The starting design was a 78-residue, three-helix minibinder directed against a DUF4440 domain-containing protein from Actinomycetota.

Target sequence: MSEQSVEFVEGVYGAFARGDVPAVLGAFADDIEWFEAEGMPYGGLHRGPEAVAQNVFGPIVEDVEGFAVTPEELIGSGATVAAVVRYTGTGKATGKVLDVPAVHVWDIRDGKLARFRQFIDTVKFAEVVPASVTTAA

Starting binder: MTFAERLQEKLRRGERLTPSERRAVERAIRYYRWLAPRMVNSIRNEPGLTPEEQERKVREYLREINEYVREYEELLRS

Predicted starting complex, target first:
Amino acid sequence: MSEQSVEFVEGVYGAFARGDVPAVLGAFADDIEWFEAEGMPYGGLHRGPEAVAQNVFGPIVEDVEGFAVTPEELIGSGATVAAVVRYTGTGKATGKVLDVPAVHVWDIRDGKLARFRQFIDTVKFAEVVPASVTTAA
Amino acid sequence: MTFAERLQEKLRRGERLTPSERRAVERAIRYYRWLAPRMVNSIRNEPGLTPEEQERKVREYLREINEYVREYEELLRS
Repeated sequence: MSEQSVEFVEGVYGAFARGDVPAVLGAFADDIEWFEAEGMPYGGLHRGPEAVAQNVFGPIVEDVEGFAVTPEELIGSGATVAAVVRYTGTGKATGKVLDVPAVHVWDIRDGKLARFRQFIDTVKFAEVVPASVTTAA
Repeated sequence: MTFAERLQEKLRRGERLTPSERRAVERAIRYYRWLAPRMVNSIRNEPGLTPEEQERKVREYLREINEYVREYEELLRS
């Protein structure tokens, strides 16, 4: 059970690493709840794959050159996967290097990702992507 | 293997796209169409690029995105 959940999430990170956003969105439940950390420029609850794509994925690739999320450790428990990850890239406005740790918690339902919760060093992120680039929610 | 390549292979085996897969393809097309003008604007405002470099990156980006969109649109016709 948990091994299959970890493999599923690993595949999603692999798709992300290849820039295969359609594969990532295809893994989402239609009613996915995406909790982006409140201190992020993209912070808040985003519901559904289209909202995630437009309010999180699009803005971050606009703000960060070469944006990548690298999983370092995945811990599965039933249909829940915690992933220790690292965000890297270069802030376009600041020219500063992004190198920030985070934890993602994924919940799986009916073979799809139904919930995402992000916990991240928002202070370090804000040094690279200042809050002044935050779009209105 | 990309998402499009996986679905193409599925169709070659005689399988059909599920409703969920069709929705994912439709979302992909909408996403790229939504993103493209934003990325073009981002490239044109990128510090450190000459106008010639900006236009080269824009052309390359649009060529790639148009190929992706066409690939996904073909999947919906099957």

All structures and binding effects described here were inferred by computation, not observed in experiments.

Helix 2 supplied most of the interface. At its beginning, binder S20 hydrogen-bonded to target K112, binder R23 and R27 formed salt bridges with target D30, and binder R30 paired with target E50. Further along, binder Y31, W34, L35, R38 and M39 covered target V21 and the stretch from A53 to E62. Binder F3, A28, Y32 and Y72 converged on target P22. Each variant was made from, and compared with, the best design up to that point, called the current lead.

The first variant was F3K, in binder helix 1, where the phenylalanine rested against target P22 and A23 and its backbone hydrogen-bonded to target D20. With F3K installed, the design was predicted to be a far inferior binder. It could not be placed reliably on the target, probably because a flexible, charged lysine was a poor cover for that small nonpolar patch.

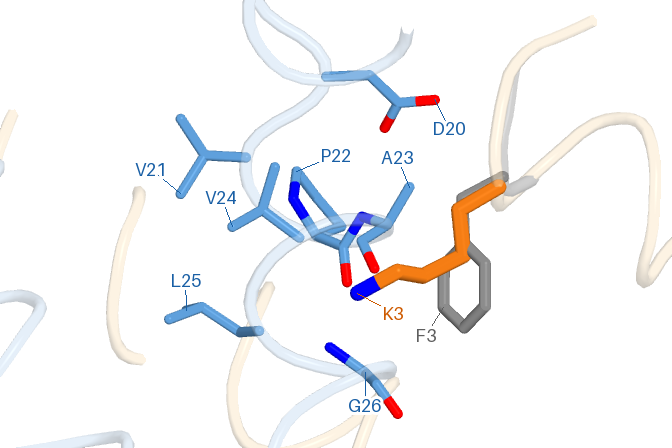
Close-up of F3K laid onto the earlier design's pose, with the old side chain in gray, the new one in orange and target residues D20 to G26 in blue. Here and below, any dashes link polar atoms that lie close in one sampled model; only those that persist from model to model count as bonds in the text.

M1N changed the binder's first residue, which only grazed target R18 and D20. The substitution was roughly neutral with respect to predicted affinity. Asparagine brushed the same residues, suggesting that the terminus contributed little either way. The starting design remained the current lead.

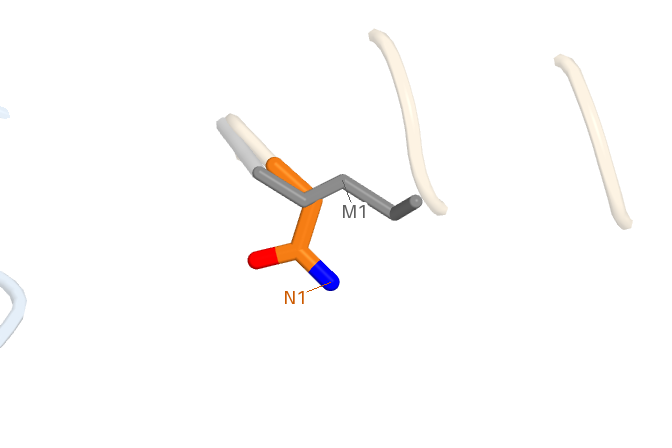
Close-up of M1N, with no target residue near enough to be drawn.

A28G removed a methyl group in helix 2 that sat against target P22. The mutation boosted predicted affinity, and this variant became the current lead. Glycine made only glancing contact with target V21, P22 and L25, but binder Y31 gained packing against target F57 and G58, and binder Y32 gained a hydrogen bond to the backbone of target G19. Glycine usually costs helix stability, but here the extra room may have let the neighbouring tyrosines settle more closely.

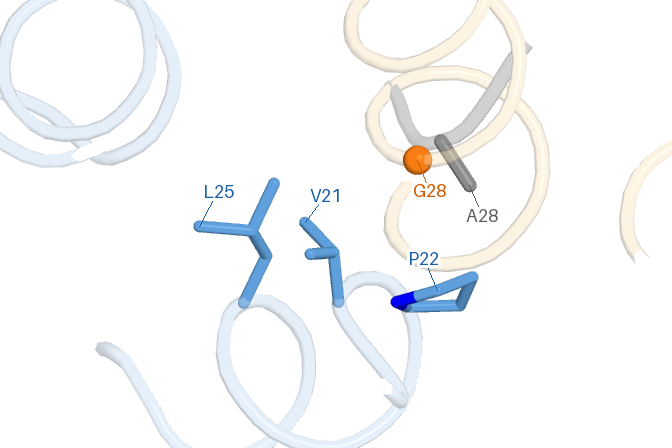
Close-up of A28G with target V21, P22 and L25.

With G28 carried forward, M39G removed a helix 2 side chain that lay across target V61 and E62. The resulting design was expected to be a much poorer binder. Glycine kept no consistent contact with the target, so the likely cost was lost nonpolar packing, perhaps along with a less stable helix.

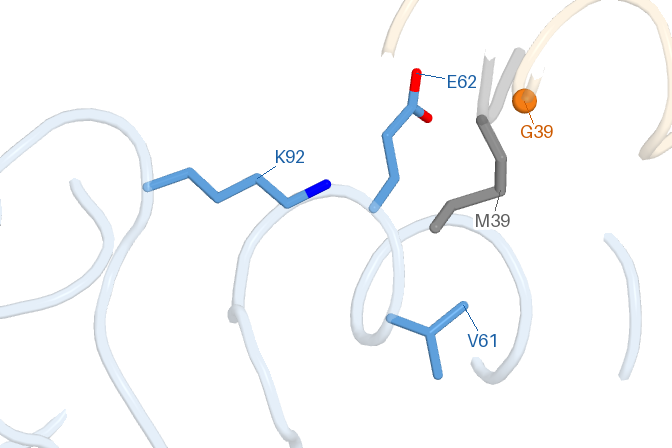
Close-up of M39G with target V61, E62 and K92.

Y68F took the hydroxyl off a helix 3 tyrosine that hydrogen-bonded to the backbone of target R18. The substitution left computed affinity about the same and was not kept. Phenylalanine had no lasting contact with the target, which suggested that the hydrogen bond was worth little, as is common where water can stand in as a partner.

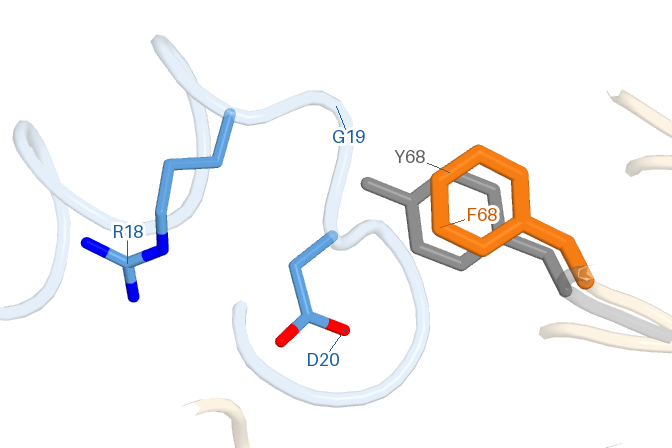
Close-up of Y68F with target R18, G19 and D20.

Y31V replaced a tyrosine in the middle of helix 2 that touched target V21, A53, F57 and G58 and hydrogen-bonded to the G58 backbone. The mutation severely compromised predicted affinity, and no dependable bound arrangement emerged. Valine was nonpolar but presumably too short to span that surface, and it had no hydroxyl to offer.

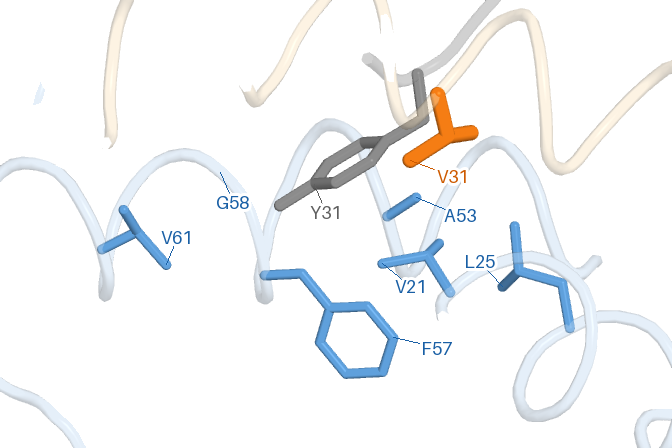
Close-up of Y31V with target V21, L25, A53, F57, G58 and V61.

R23Y put an aromatic ring early in helix 2, where the arginine had formed a salt bridge with target D30. With R23Y installed, the design was modelled as a far weaker binder. Tyrosine made only marginal contact with D30, and the loss of a positive partner for that carboxylate was the simplest explanation.

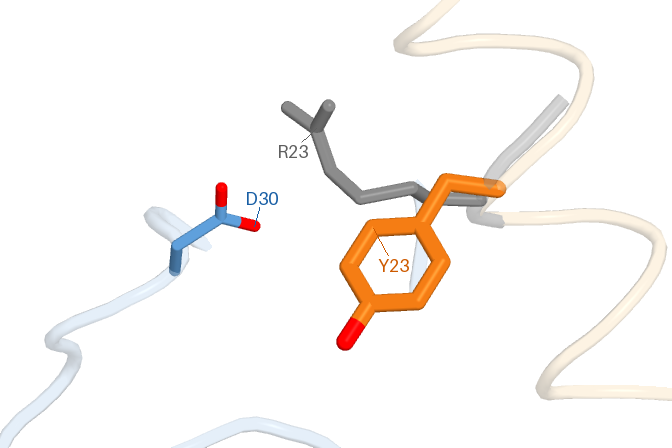
Close-up of R23Y with target D30.

Y31K returned to the binder tyrosine that bridged target V21, A53, F57 and G58. The substitution sharply reduced predicted affinity, leaving the binder without a well-defined position on the target. Lysine had the length that valine lacked but brought a charge to a largely nonpolar site. Together, the two replacements pointed to a need for the broad ring, possibly with its hydroxyl.

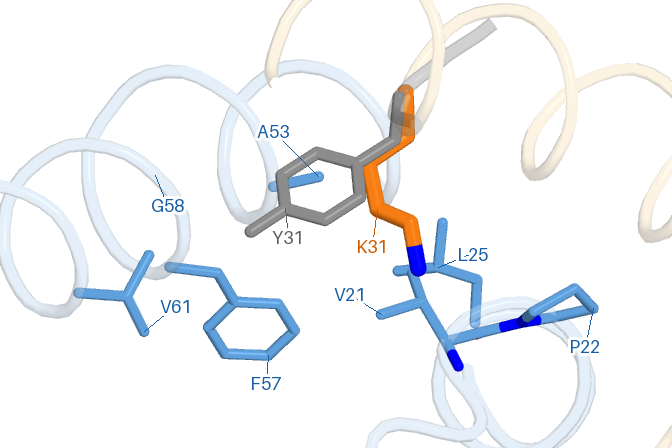
Close-up of Y31K laid onto the earlier design's pose, with target residues including V21, A53, F57 and G58.

A24Q lengthened a helix 2 residue that lightly touched target P22, L25 and G26. The mutation heavily compromised computed affinity. Glutamine pressed against G26, and binder R27 picked up target L25, but binder S20 lost its hydrogen bond to target K112 and binder Y31 lost its packing against target G58. The larger side chain seemed to act as a wedge, making a local contact while disturbing others along the helix.

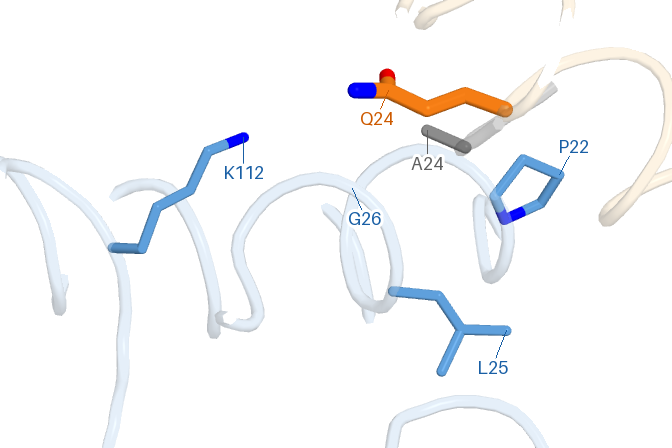
Close-up of A24Q with target P22, L25, G26 and K112.

F3V put a smaller nonpolar residue in place of the binder ring that covered target P22 and A23. With F3V installed, the design was predicted to be an inferior binder. Valine only skimmed target A23 and A27 and no longer reached P22, so nonpolar character apparently needed enough size behind it.

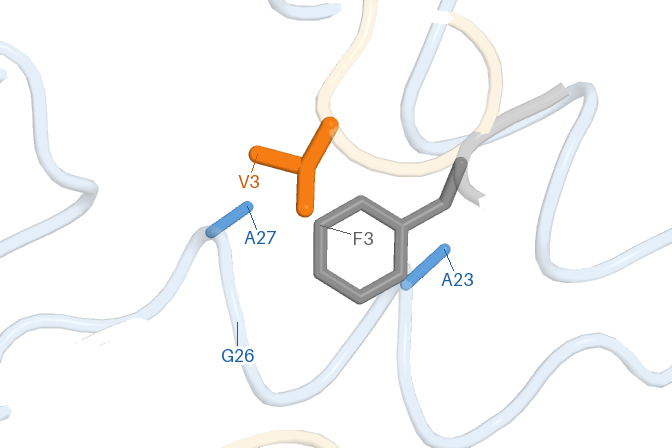
Close-up of F3V, with the old binder laid onto the new pose and target A23, G26 and A27 drawn.

S42M replaced a serine late in helix 2 that hydrogen-bonded to target K92 and the backbone of target E62. The substitution reduced modelled affinity. Methionine leaned against K92 but made neither hydrogen bond, and that packing probably did not repay the loss of a well-placed hydroxyl.

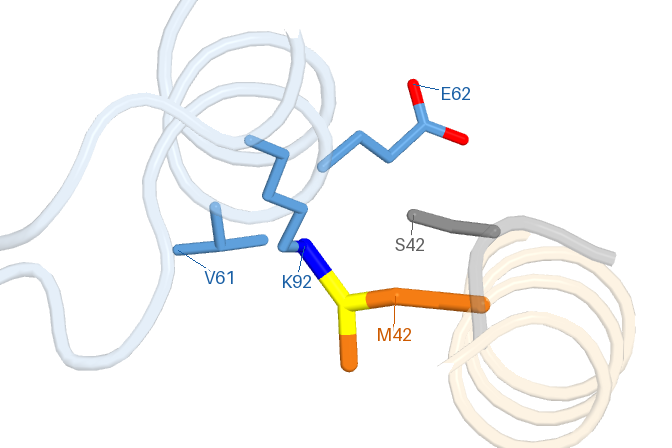
Close-up of S42M with target V61, E62 and K92.

Y72R changed a helix 3 tyrosine that hydrogen-bonded to target D20 and lay against target P22. The mutation was predicted to compromise affinity badly, and the variant found no trustworthy docking position. Arginine could in principle have paired with D20, but the fit of the ring against the proline likely mattered more than a matching charge.

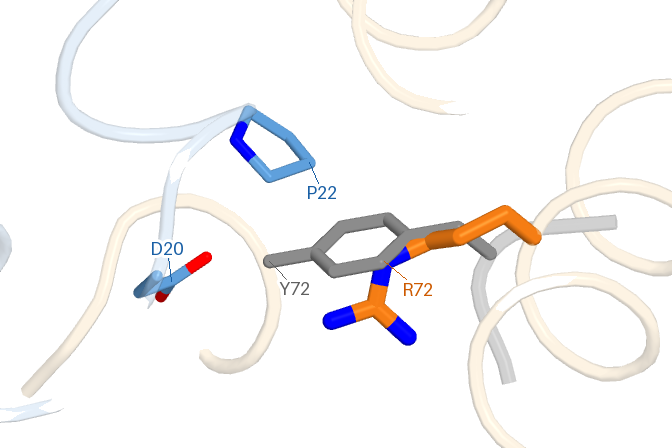
Close-up of Y72R laid onto the earlier design's pose, with target D20 and P22.

R27H altered a helix 2 arginine that formed a salt bridge with target D30 and touched target P49. With histidine there, the design was expected to bind less well. The P49 contact survived, but the salt bridge disappeared and binder Y32 lost its packing against target P22. Histidine, shorter and mostly uncharged at neutral pH, was presumably a poor partner for D30.

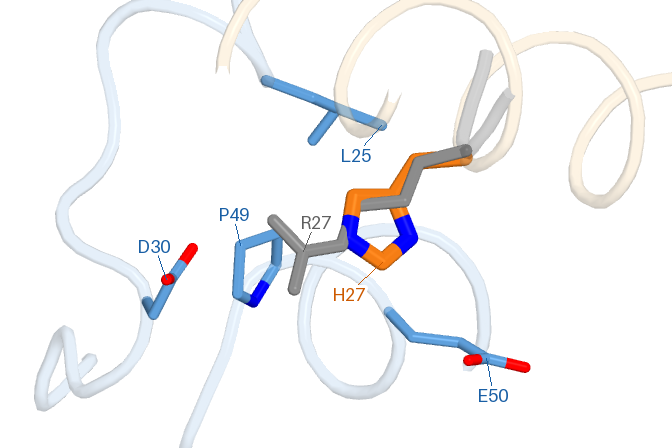
Close-up of R27H with target L25, D30, P49 and E50.

R38T shortened a helix 2 side chain that ran alongside target E62. The substitution greatly reduced predicted affinity. Threonine still touched E62, so the contacts did not explain the drop. Loss of positive charge near the glutamate and threonine's weaker preference for helices were both possible causes.

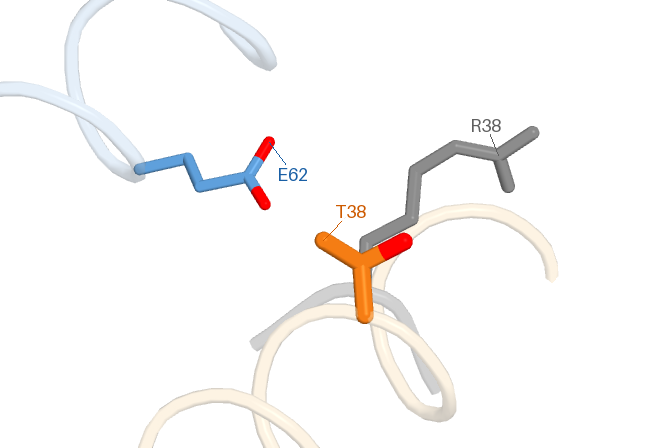
Close-up of R38T with target E62.

A24L placed a bulky nonpolar residue where the binder's alanine had just reached target P22, L25 and G26. The mutation strongly compromised modelled affinity. Leucine sat against G26, while binder R27 and P47 gained contacts with target L25 and A93, respectively. However, binder S20 lost its hydrogen bond to target K112, binder R23 its salt bridge with target D30, and binder Y31 its contact with target F57. Since glutamine had fared similarly, size rather than polarity looked like the problem.

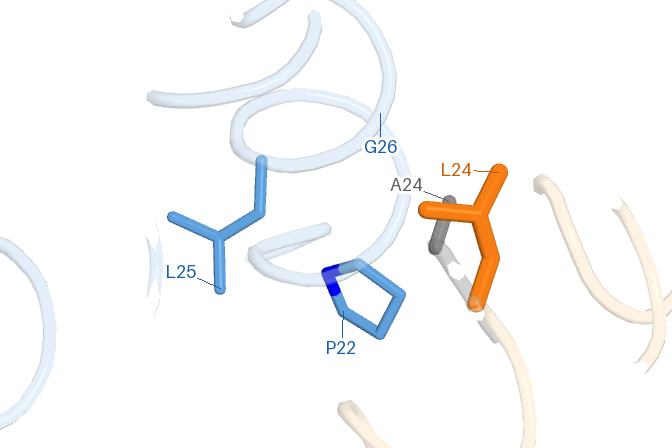
Close-up of A24L with target P22, L25 and G26.

F3D exchanged the helix 1 ring over target P22 and A23 for a short acidic side chain. With F3D installed, the design was computed to be a far inferior binder, and its placement on the target became uncertain. Aspartate probably left the patch uncovered and may also have been repelled by target D20. Both charged replacements here cost more than valine did, consistent with a preference for a large nonpolar group.

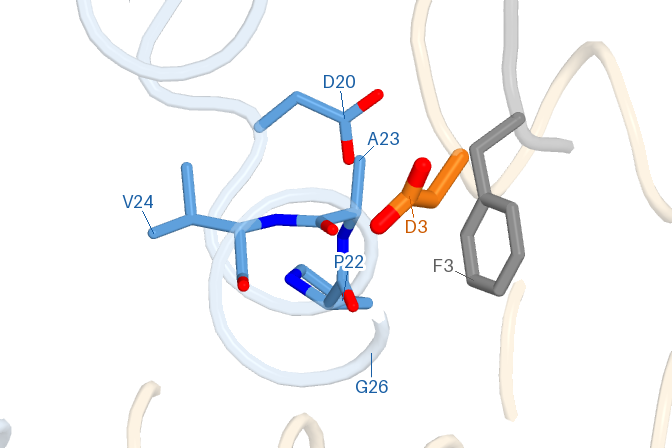
Close-up of F3D laid onto the earlier design's pose, with target D20, P22, A23, V24 and G26.

R38K swapped the binder arginine beside target E62 for lysine. The substitution was about neutral for predicted affinity and was not carried forward. Lysine kept the E62 contact, as threonine had, so the gap between those variants suggested that a long, positive, helix-friendly residue mattered more than contact alone.

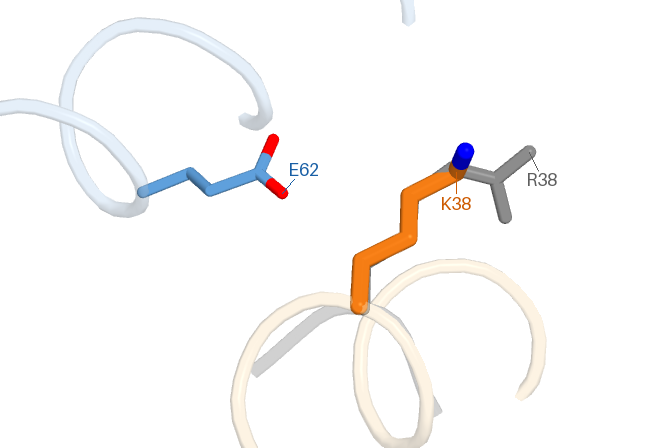
Close-up of R38K with target E62.

E46V changed a glutamate in the binder loop after helix 2, which sat near the similarly charged target E65. The mutation boosted predicted affinity, and the variant became the current lead. Valine nestled against target K92. Relief of charge repulsion and new packing on the lysine could both have helped, and this replacement did not separate the two.

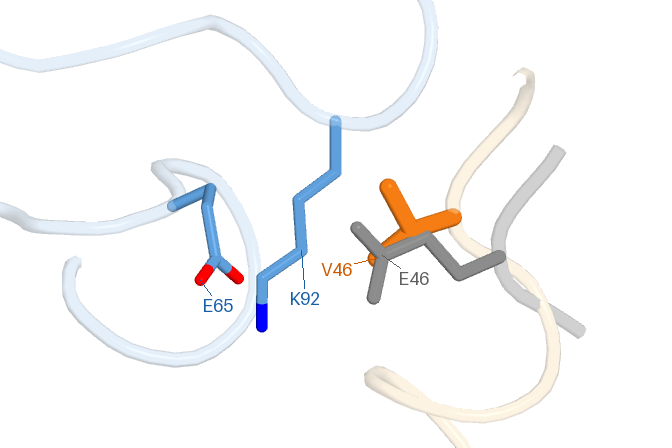
Close-up of E46V with target E65 and K92.

The best design overall carried A28G and E46V. It was predicted to bind far better than the starting design, and its interface was modelled with confidence.

Final binder: MTFAERLQEKLRRGERLTPSERRAVERGIRYYRWLAPRMVNSIRNVPGLTPEEQERKVREYLREINEYVREYEELLRS

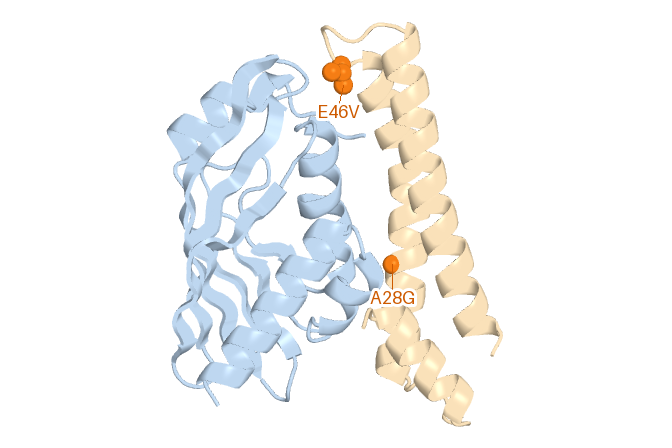
The whole final complex, with the target in pale blue, the binder in pale orange and the side chains that differ from the start as orange spheres.

For this target, the predictions favored an aromatic core, with binder F3 and Y72 against target P22 and binder Y31 spanning target V21, A53, F57 and G58. Binder M39 extended the packing over target V61 and E62. Binder Y32, W34 and L35 also lined the interface, though they were never varied. Where helix 2 passed close to target P22, L25 and G26, small residues were preferred: alanine at binder position 24 and glycine at 28.

Around that core, the predictions favored arginines at binder positions 23 and 27 for target D30, arginine or lysine at binder position 38 beside target E62, and the hydrogen-bonding serine at binder position 42. Valine was preferred to glutamate at binder position 46, near target E65, which paired with binder K57 in the final model. The binder's first side chain and its Y68 hydroxyl appeared to matter little. The changes to avoid were shrinking or charging the core aromatics, stripping the side chain from binder M39, adding bulk at binder position 24, and removing positive charge opposite the target's acidic residues.